# Editing a nanobody against a DJ-1 family protein

An aspartate in a loop, close to a patch of hydrophobic side chains, marks this site on a DJ-1 family protein from Enterobacteriaceae. The binder is a 126-residue nanobody. All structures and binding effects here are inferred by computation, not observed.

Target sequence: MSASALVCLAPGSEETEAVTTIDLLVRGGIKVTTASVASDGNLAITCSRGVKLLADAPLVEVADGEYDVIVLPGGIKGAECFSR

Starting nanobody: QVQLVESGGGLVQAGDSLRLSCAASGRNLILYSIGWFRQALGKEREFVAVINMNDGSTYYTDSVKGRFTISRDNAKNTVYLQMNSLKPEDTAVYYCARNKQVLGDLTSREEEYNYWGQGTQVTVSS

Predicted structure:
Amino acid sequence: MSASALVCLAPGSEETEAVTTIDLLVRGGIKVTTASVASDGNLAITCSRGVKLLADAPLVEVADGEYDVIVLPGGIKGAECFSR
Amino acid sequence: QVQLVESGGGLVQAGDSLRLSCAASGRNLILYSIGWFRQALGKEREFVAVINMNDGSTYYTDSVKGRFTISRDNAKNTVYLQMNSLKPEDTAVYYCARNKQVLGDLTSREEEYNYWGQGTQVTVSS
């Protein structure tokens, strides 16, 4: 089974960082789920420079799933590091 | 299913220390905050402290500030409450709880917590 990642997308965050992280994870064969941090459950996230990203799901709906990596707004913080 | 289990309570004398533990089940605790509340006999449950599991930030009620320290061990999915310089007025059942908001602000409001432990008794004699 390939590894999996949860990428959290927050309003006002850096779109280049988010998209680059997703791109690198997908190129590495990691299954990516994107999640909207917006409190109203809106899947459309407007980033700091106006780019709109559409998340796969509201964070509250996917927060308890199984992931090898969790990427938070402002950087990667996983439940466990893959450097094992 | 999310479960929270408190341990470490007991009977101690004023001035003693105790360390409470809250073992949390469920996935991805790093996305949540965990708070401690307490309820003395005949009183309403009151906020004690909360920790953000992702960045480790904390907030305390004024009456315990400087005496209690909340901390976490993400590898063990456990939150601790180190209680120093205990006073008889700290006597209560202590509960841990998980905030229903994901990646939310720290909060002292009881209604923002949706999973609760069964509690552990702390009794401080004079």

Numbering runs sequentially along each chain, without an antibody scheme. The aspartate is the target's Asp64, which the binder meets with its CDR1 and CDR3 loops. Edits always belong to the binder, and each mutant is compared with the parent sequence, the best design so far.

1. Would arginine 27 to leucine, leucine 31 to isoleucine and arginine 98 to glutamate disrupt binding? Yes, predicted binding falls sharply, and no reliable pose emerges. In the parent, Arg27 (CDR1) and Arg98 (CDR3) form salt bridges with the target's Glu66 and Asp64. Removing both positive charges and adding a negative one probably suits this acidic loop poorly.

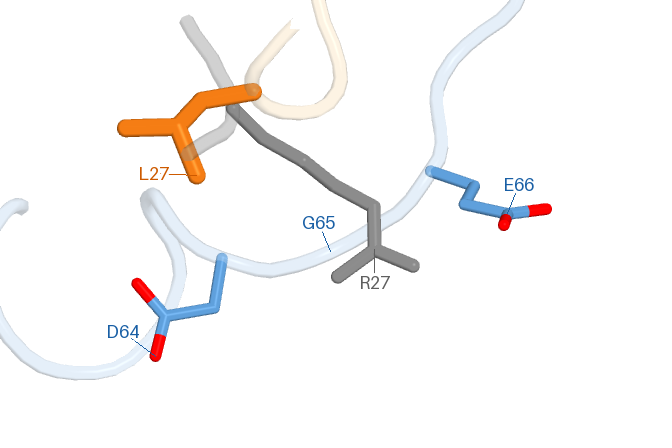
Arginine 27 to leucine beside target Asp64, Gly65 and Glu66, with the old side chain gray, the new one orange and target residues blue. In every panel, a dashed line is a polar contact in that particular model; the text goes by what most predictions agree on, which may be fewer bonds.

2. Do isoleucine 30 to threonine, leucine 31 to phenylalanine and arginine 98 to leucine leave binding better or worse? Far worse, by prediction, with no dependable pose. Leu31 in CDR1 normally rests against the target's Ala63 and Ile70, where a ring may fit badly. Leucine at 98 also cannot pair with Asp64.

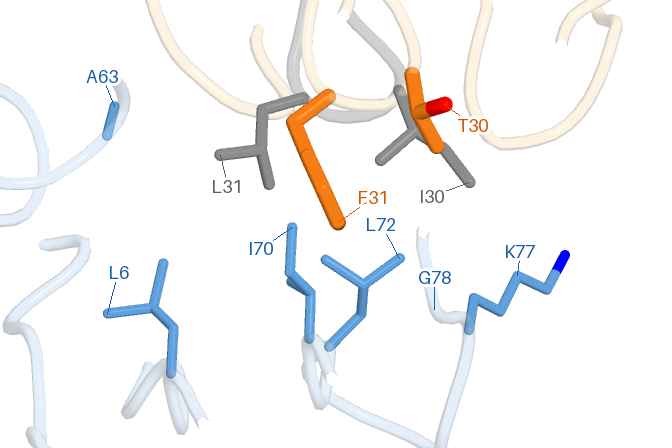
Leucine 31 to phenylalanine and isoleucine 30 to threonine, overlaid near target Ala63, Ile70 and Leu72.

3. Is it true that asparagine 28 to lysine and isoleucine 30 to tyrosine leave binding unaffected? No, computed binding drops steeply and the placement becomes uncertain. Asn28 in CDR1 hydrogen-bonds to the target backbone at Ala63 and Gly65, a geometry that long, flexible lysine may not reproduce. Ile30 only grazes the target's Ile70.

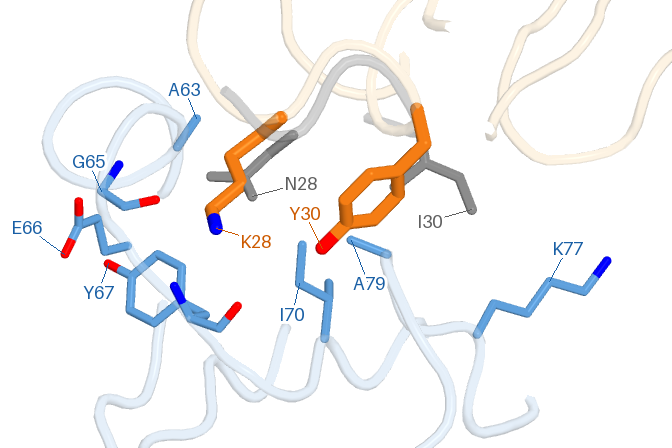
Asparagine 28 to lysine and isoleucine 30 to tyrosine, overlaid near target Ala63, Gly65 and Ile70.

4. Would leucine 31 to isoleucine, tyrosine 32 to valine and leucine 103 to arginine help or hurt? They are predicted to hurt badly, leaving no trustworthy pose. Leu103 in CDR3 nestles among the target's Cys8, Val37, Leu59, Leu72 and Pro73, an unlikely home for a charge. Valine also lacks the hydroxyl with which Tyr32 can bond to Asp64.

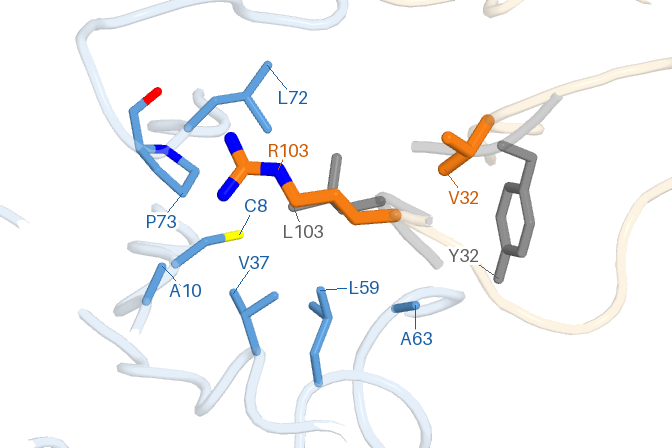
Leucine 103 to arginine and tyrosine 32 to valine, overlaid near target Val37, Leu59 and Leu72.

5. Can you say whether leucine 31 to valine and leucine 103 to phenylalanine hurt or help? They hurt modelled binding greatly, and the pose is unresolved. Both stay hydrophobic, so shape may matter: valine could fall short of the target's Ala63 and Ile70, or phenylalanine could crowd its pocket.

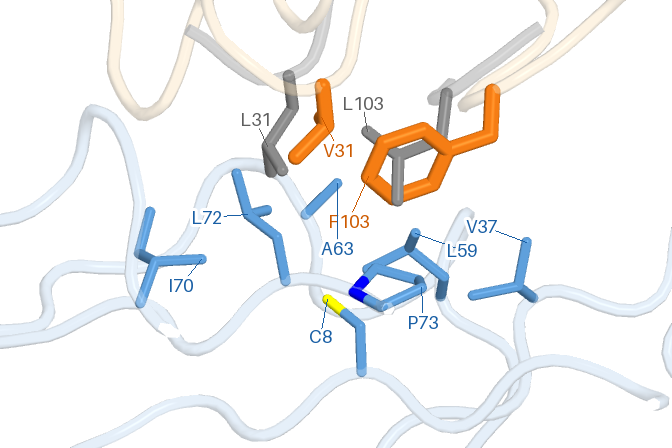
Leucine 103 to phenylalanine and leucine 31 to valine near target Leu59, Ala63 and Ile70.

6. Would arginine 27 to tryptophan and tyrosine 32 to leucine disrupt binding? Yes, severely in the prediction, which finds no convincing placement. Neither the salt bridge to the target's Glu66 nor the tyrosine's bond to Asp64 can survive, and hydrophobic bulk seems a poor substitute.

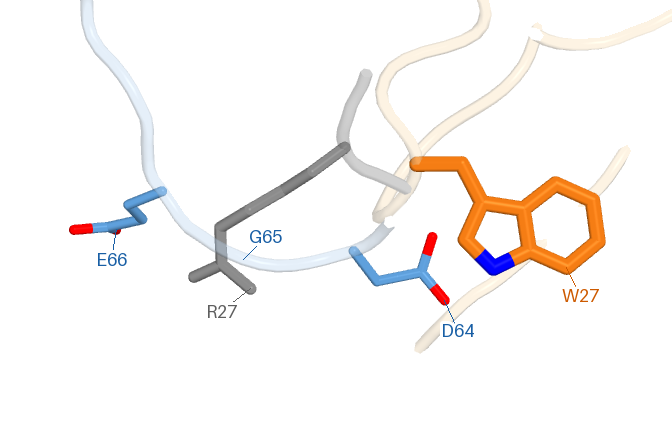
Arginine 27 to tryptophan, overlaid beside target Asp64, Gly65 and Glu66.

7. Is binding better or worse with arginine 27 to lysine and asparagine 28 to leucine? It is expected to be much worse, and the pose is unreliable. Lysine keeps the charge, but leucine has no side-chain amide to offer the target backbone. That makes position 28 the likelier culprit, though neither edit is tested alone.

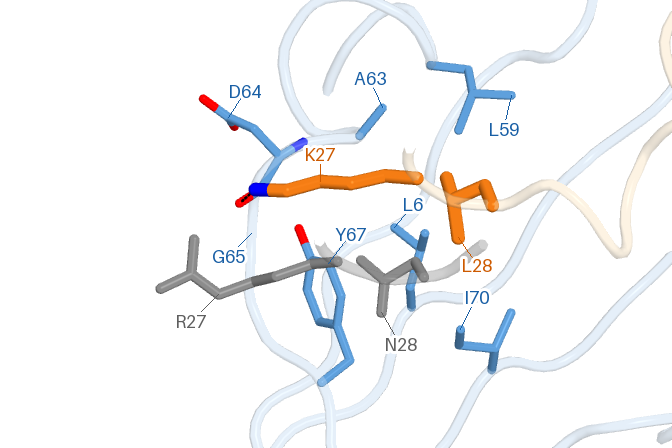
Asparagine 28 to leucine and arginine 27 to lysine near target Ala63, Asp64 and Gly65.

8. Is it true that isoleucine 30 to threonine and leucine 103 to methionine make no difference? No, predicted binding falls heavily, with no settled pose. Methionine may fill the target's pocket less snugly than branched leucine, or Ile30 may support its own loop in ways the contacts do not show.

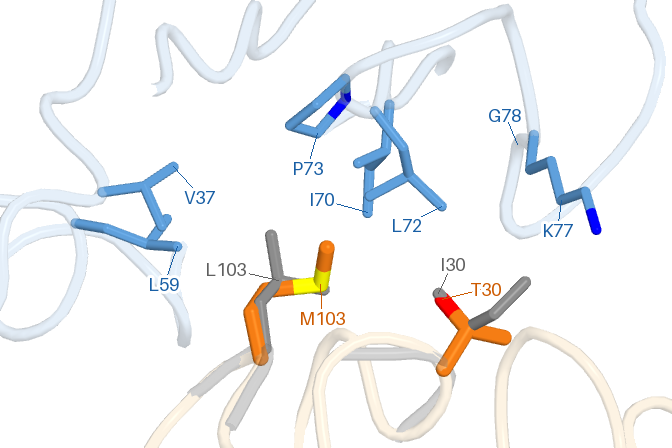
Leucine 103 to methionine and isoleucine 30 to threonine, overlaid near target Leu59, Ile70 and Leu72.

9. Would leucine 31 to threonine and leucine 103 to isoleucine help or hurt? They hurt computed binding severely, leaving the placement in doubt. Both replacements branch closer to the backbone than leucine, and threonine adds polarity, so either could spoil the hydrophobic fit.

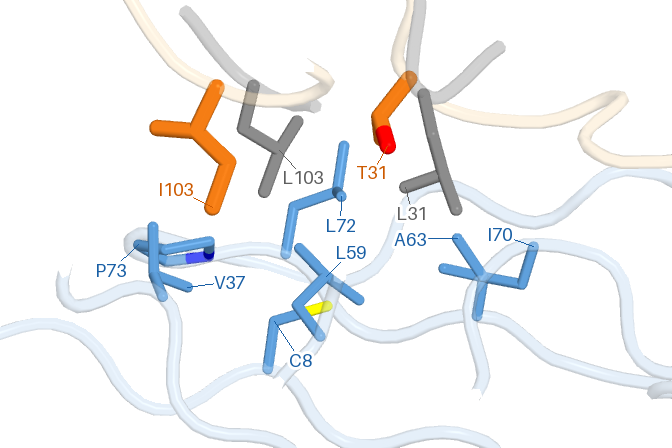
Leucine 103 to isoleucine and leucine 31 to threonine, overlaid near target Leu59, Ile70 and Leu72.

10. Do asparagine 28 to phenylalanine and valine 102 to phenylalanine hurt or help? The prediction says they hurt greatly, and gives no credible pose. Asn28's hydrogen-bonding amide is gone, and a ring may be too large where Val102 in CDR3 lies against the target's Leu59, Val60 and Ala63.

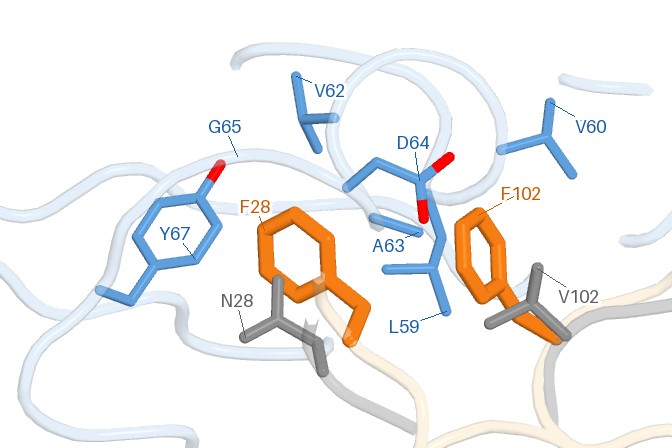
Asparagine 28 and valine 102 to phenylalanine, overlaid near target Val60, Ala63 and Gly65.

11. Would asparagine 54 to tyrosine and valine 102 to proline disrupt binding? No, predicted binding improves greatly, and this mutant becomes the parent sequence. Asn54 in CDR2 hardly reaches the target, whereas Tyr54 lies against Leu72, Glu80 and Phe82 and hydrogen-bonds to Glu80. Pro102 keeps valine's partners and may stiffen CDR3 in a useful shape. This mutant cannot separate their contributions.

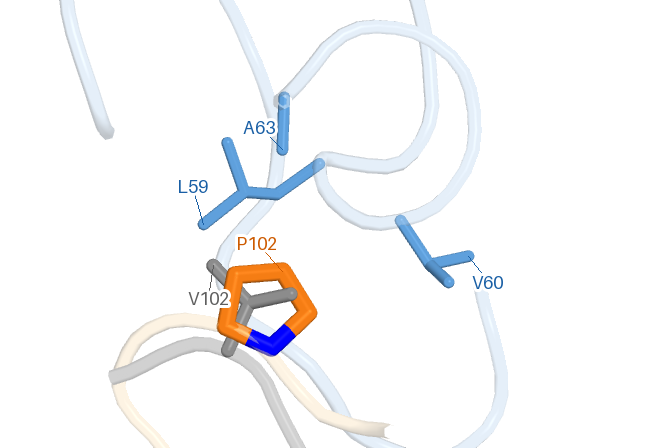
Valine 102 to proline beside target Leu59, Val60 and Ala63.

12. Do leucine 31 to isoleucine and tyrosine 32 to aspartate leave binding better or worse? Far worse in the model, with no secure pose. A hydrogen-bond partner of the target's Asp64 becomes a like charge that probably repels it, and isoleucine may disturb the packing against Ala63 and Ile70.

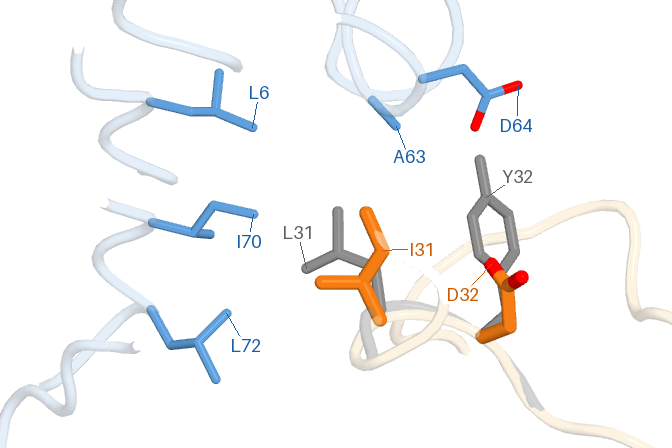
Leucine 31 to isoleucine and tyrosine 32 to aspartate, overlaid near target Ala63, Asp64 and Ile70.

13. Is it true that tyrosine 54 to asparagine and asparagine 114 to aspartate leave binding unaffected? Yes, predicted binding is essentially unchanged, and the parent stays. The pose shifts, with Asn54 only brushing the target's Leu72 and Ile30 leaving Phe82. Position 114 in CDR3 has no lasting contact either way. Tyr54 thus looks dispensable, which points to Pro102 as the likelier source of the earlier gain.

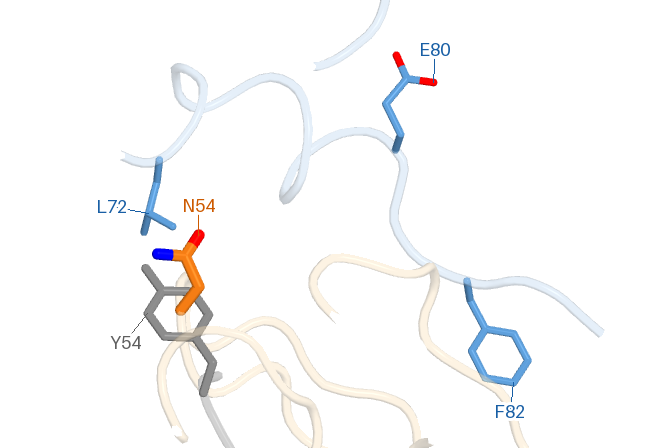
Tyrosine 54 to asparagine near target Leu72, Glu80 and Phe82.

14. Would tyrosine 54 to histidine and leucine 103 to asparagine help or hurt? They hurt modelled binding badly. His54 meets the target's Leu72 and Ile76, but polar Asn103 loses hold of the pocket. The pose shifts and Arg98's salt bridge breaks, though Arg27 gains a bond to Asp64's backbone. Since Tyr54 seems dispensable, losing Leu103 is the likelier cause.

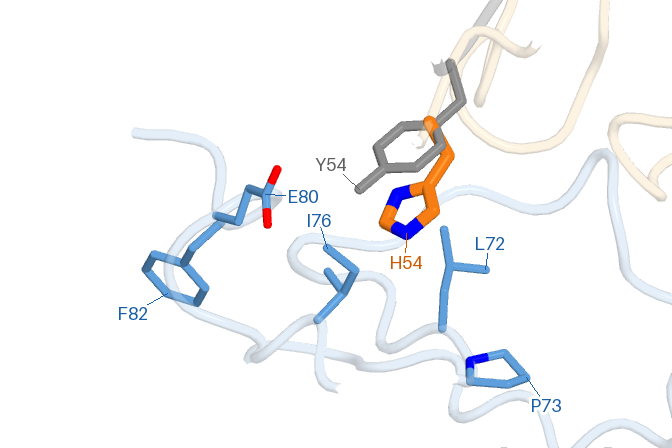
Tyrosine 54 to histidine near target Leu72, Ile76 and Phe82.

15. Can you say whether asparagine 52 to arginine, tyrosine 54 to asparagine and aspartate 105 to proline hurt or help? They help predicted binding, and all pass into the new parent sequence. In CDR2, Arg52 now grazes the target's Gly78, while Asn54 keeps only Leu72. Pro105 meets Cys81, where aspartate had no stable contact, and may further steady CDR3. No edit earns the credit alone.

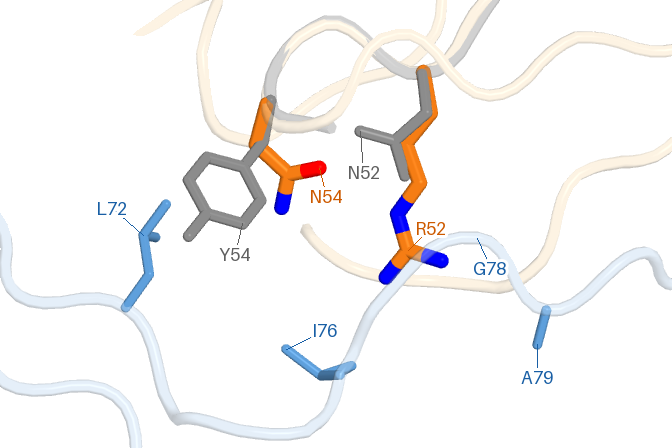
Tyrosine 54 to asparagine and asparagine 52 to arginine, overlaid near target Leu72, Ile76 and Gly78.

16. Would arginine 52 to aspartate, glutamine 101 to tyrosine and leucine 103 to glutamine disrupt binding? Yes, computed binding drops sharply. The pose shifts, Asp52 loses touch with the target, and Tyr101 in CDR3 merely skims Val60. Gln103 retains Leu59 and Leu72 but loses Cys8, Val37 and Pro73, again suggesting that the pocket disfavors polar groups.

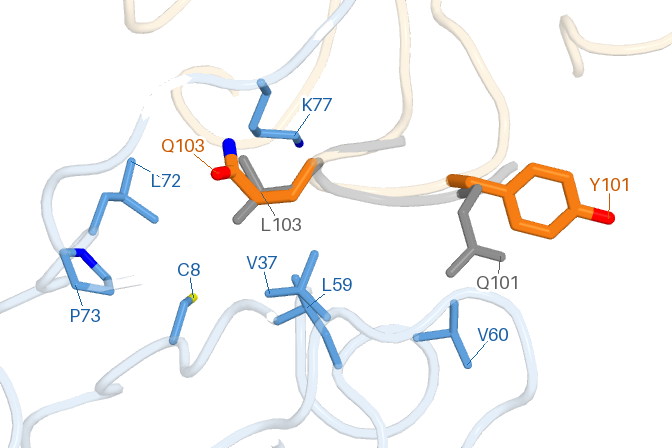
Leucine 103 to glutamine and glutamine 101 to tyrosine near target Val37, Leu59, Val60 and Leu72.

17. Is binding better or worse with aspartate 55 to threonine, tyrosine 59 to threonine and proline 102 to leucine? Much worse, by prediction. The CDR2 threonines give up the target's Lys77 and Phe82, and Leu102 loses Ala63. Arg27 gains a backbone bond, but Arg98's salt bridge and some packing by Leu31 and Leu103 disappear, suggesting a broadly loosened interface.

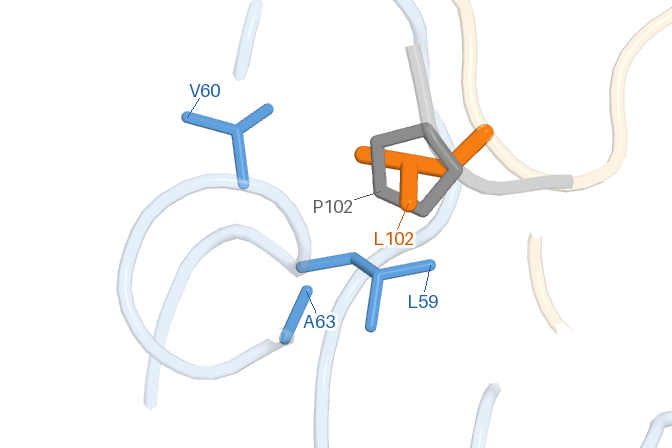
Proline 102 to leucine beside target Leu59, Val60 and Ala63.

18. Is it true that threonine 107 to leucine and arginine 109 to glutamate leave binding unaffected? Yes, expected binding is about equal, so the parent stays. These CDR3 positions lose a glancing contact with the target's Ser83, along with packing and a backbone hydrogen bond at Arg84. This edge apparently contributes little.

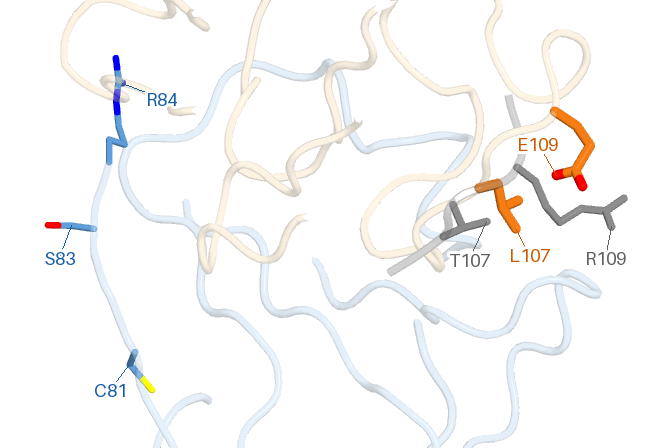
Arginine 109 to glutamate and threonine 107 to leucine near target Cys81, Ser83 and Arg84.

19. Would asparagine 28 to tyrosine, isoleucine 30 to leucine and serine 108 to leucine help or hurt? They hurt predicted binding greatly. Tyr28 trades the backbone bond at the target's Ala63 for one at Tyr67, both CDR1 replacements reach Phe82, and Leu108 in CDR3 sits clear. However, Arg27 and Tyr32 lose contacts with Asp64, and Leu31 leaves Ala63. The new packing apparently cannot repay those losses.

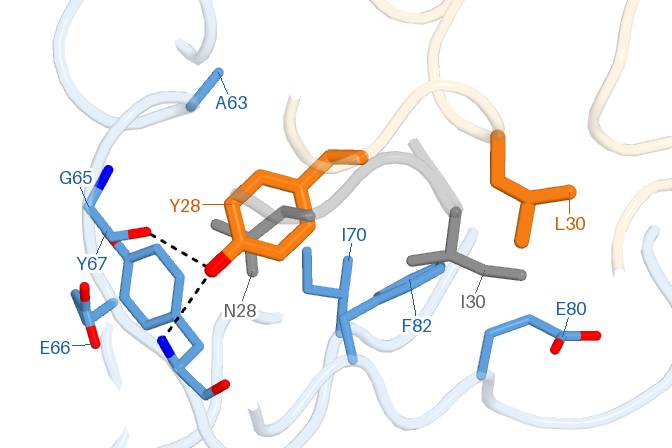
Asparagine 28 to tyrosine and isoleucine 30 to leucine near target Ala63, Tyr67 and Phe82.

The best design overall is mutant 15, predicted to bind far better than the start, with a confidently modelled interface. It carries asparagine 52 to arginine, valine 102 to proline and aspartate 105 to proline.

Final nanobody: QVQLVESGGGLVQAGDSLRLSCAASGRNLILYSIGWFRQALGKEREFVAVIRMNDGSTYYTDSVKGRFTISRDNAKNTVYLQMNSLKPEDTAVYYCARNKQPLGPLTSREEEYNYWGQGTQVTVSS

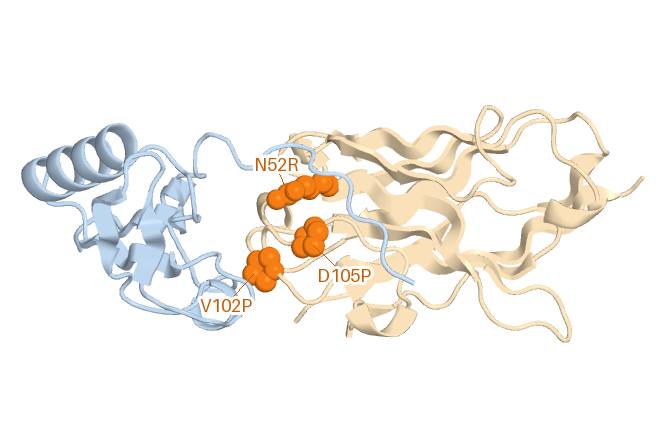
The final complex, with the target pale blue, the binder pale orange and side chains that differ from the start as orange spheres.

What does this target want? At its acidic loop, the predictions favor binder Arg98 and Tyr32 facing Asp64, Arg27 facing Glu66, and the small amide of Asn28 bonding to the backbone. On its hydrophobic surface, they favor Leu103 in the pocket, Leu31 against Ala63 and Ile70, and compact, rigid proline at 102. Pro105 and Arg52 belong to a favorable combination, while positions 54, 107, 109 and 114 appear more tolerant.

The predictions argue against acidic side chains facing Asp64, polar ones at 103, bulky ones at 28 or 102, and even similar replacements for the leucines at 31 and 103. Every mutant combines edits, so these preferences remain inferences.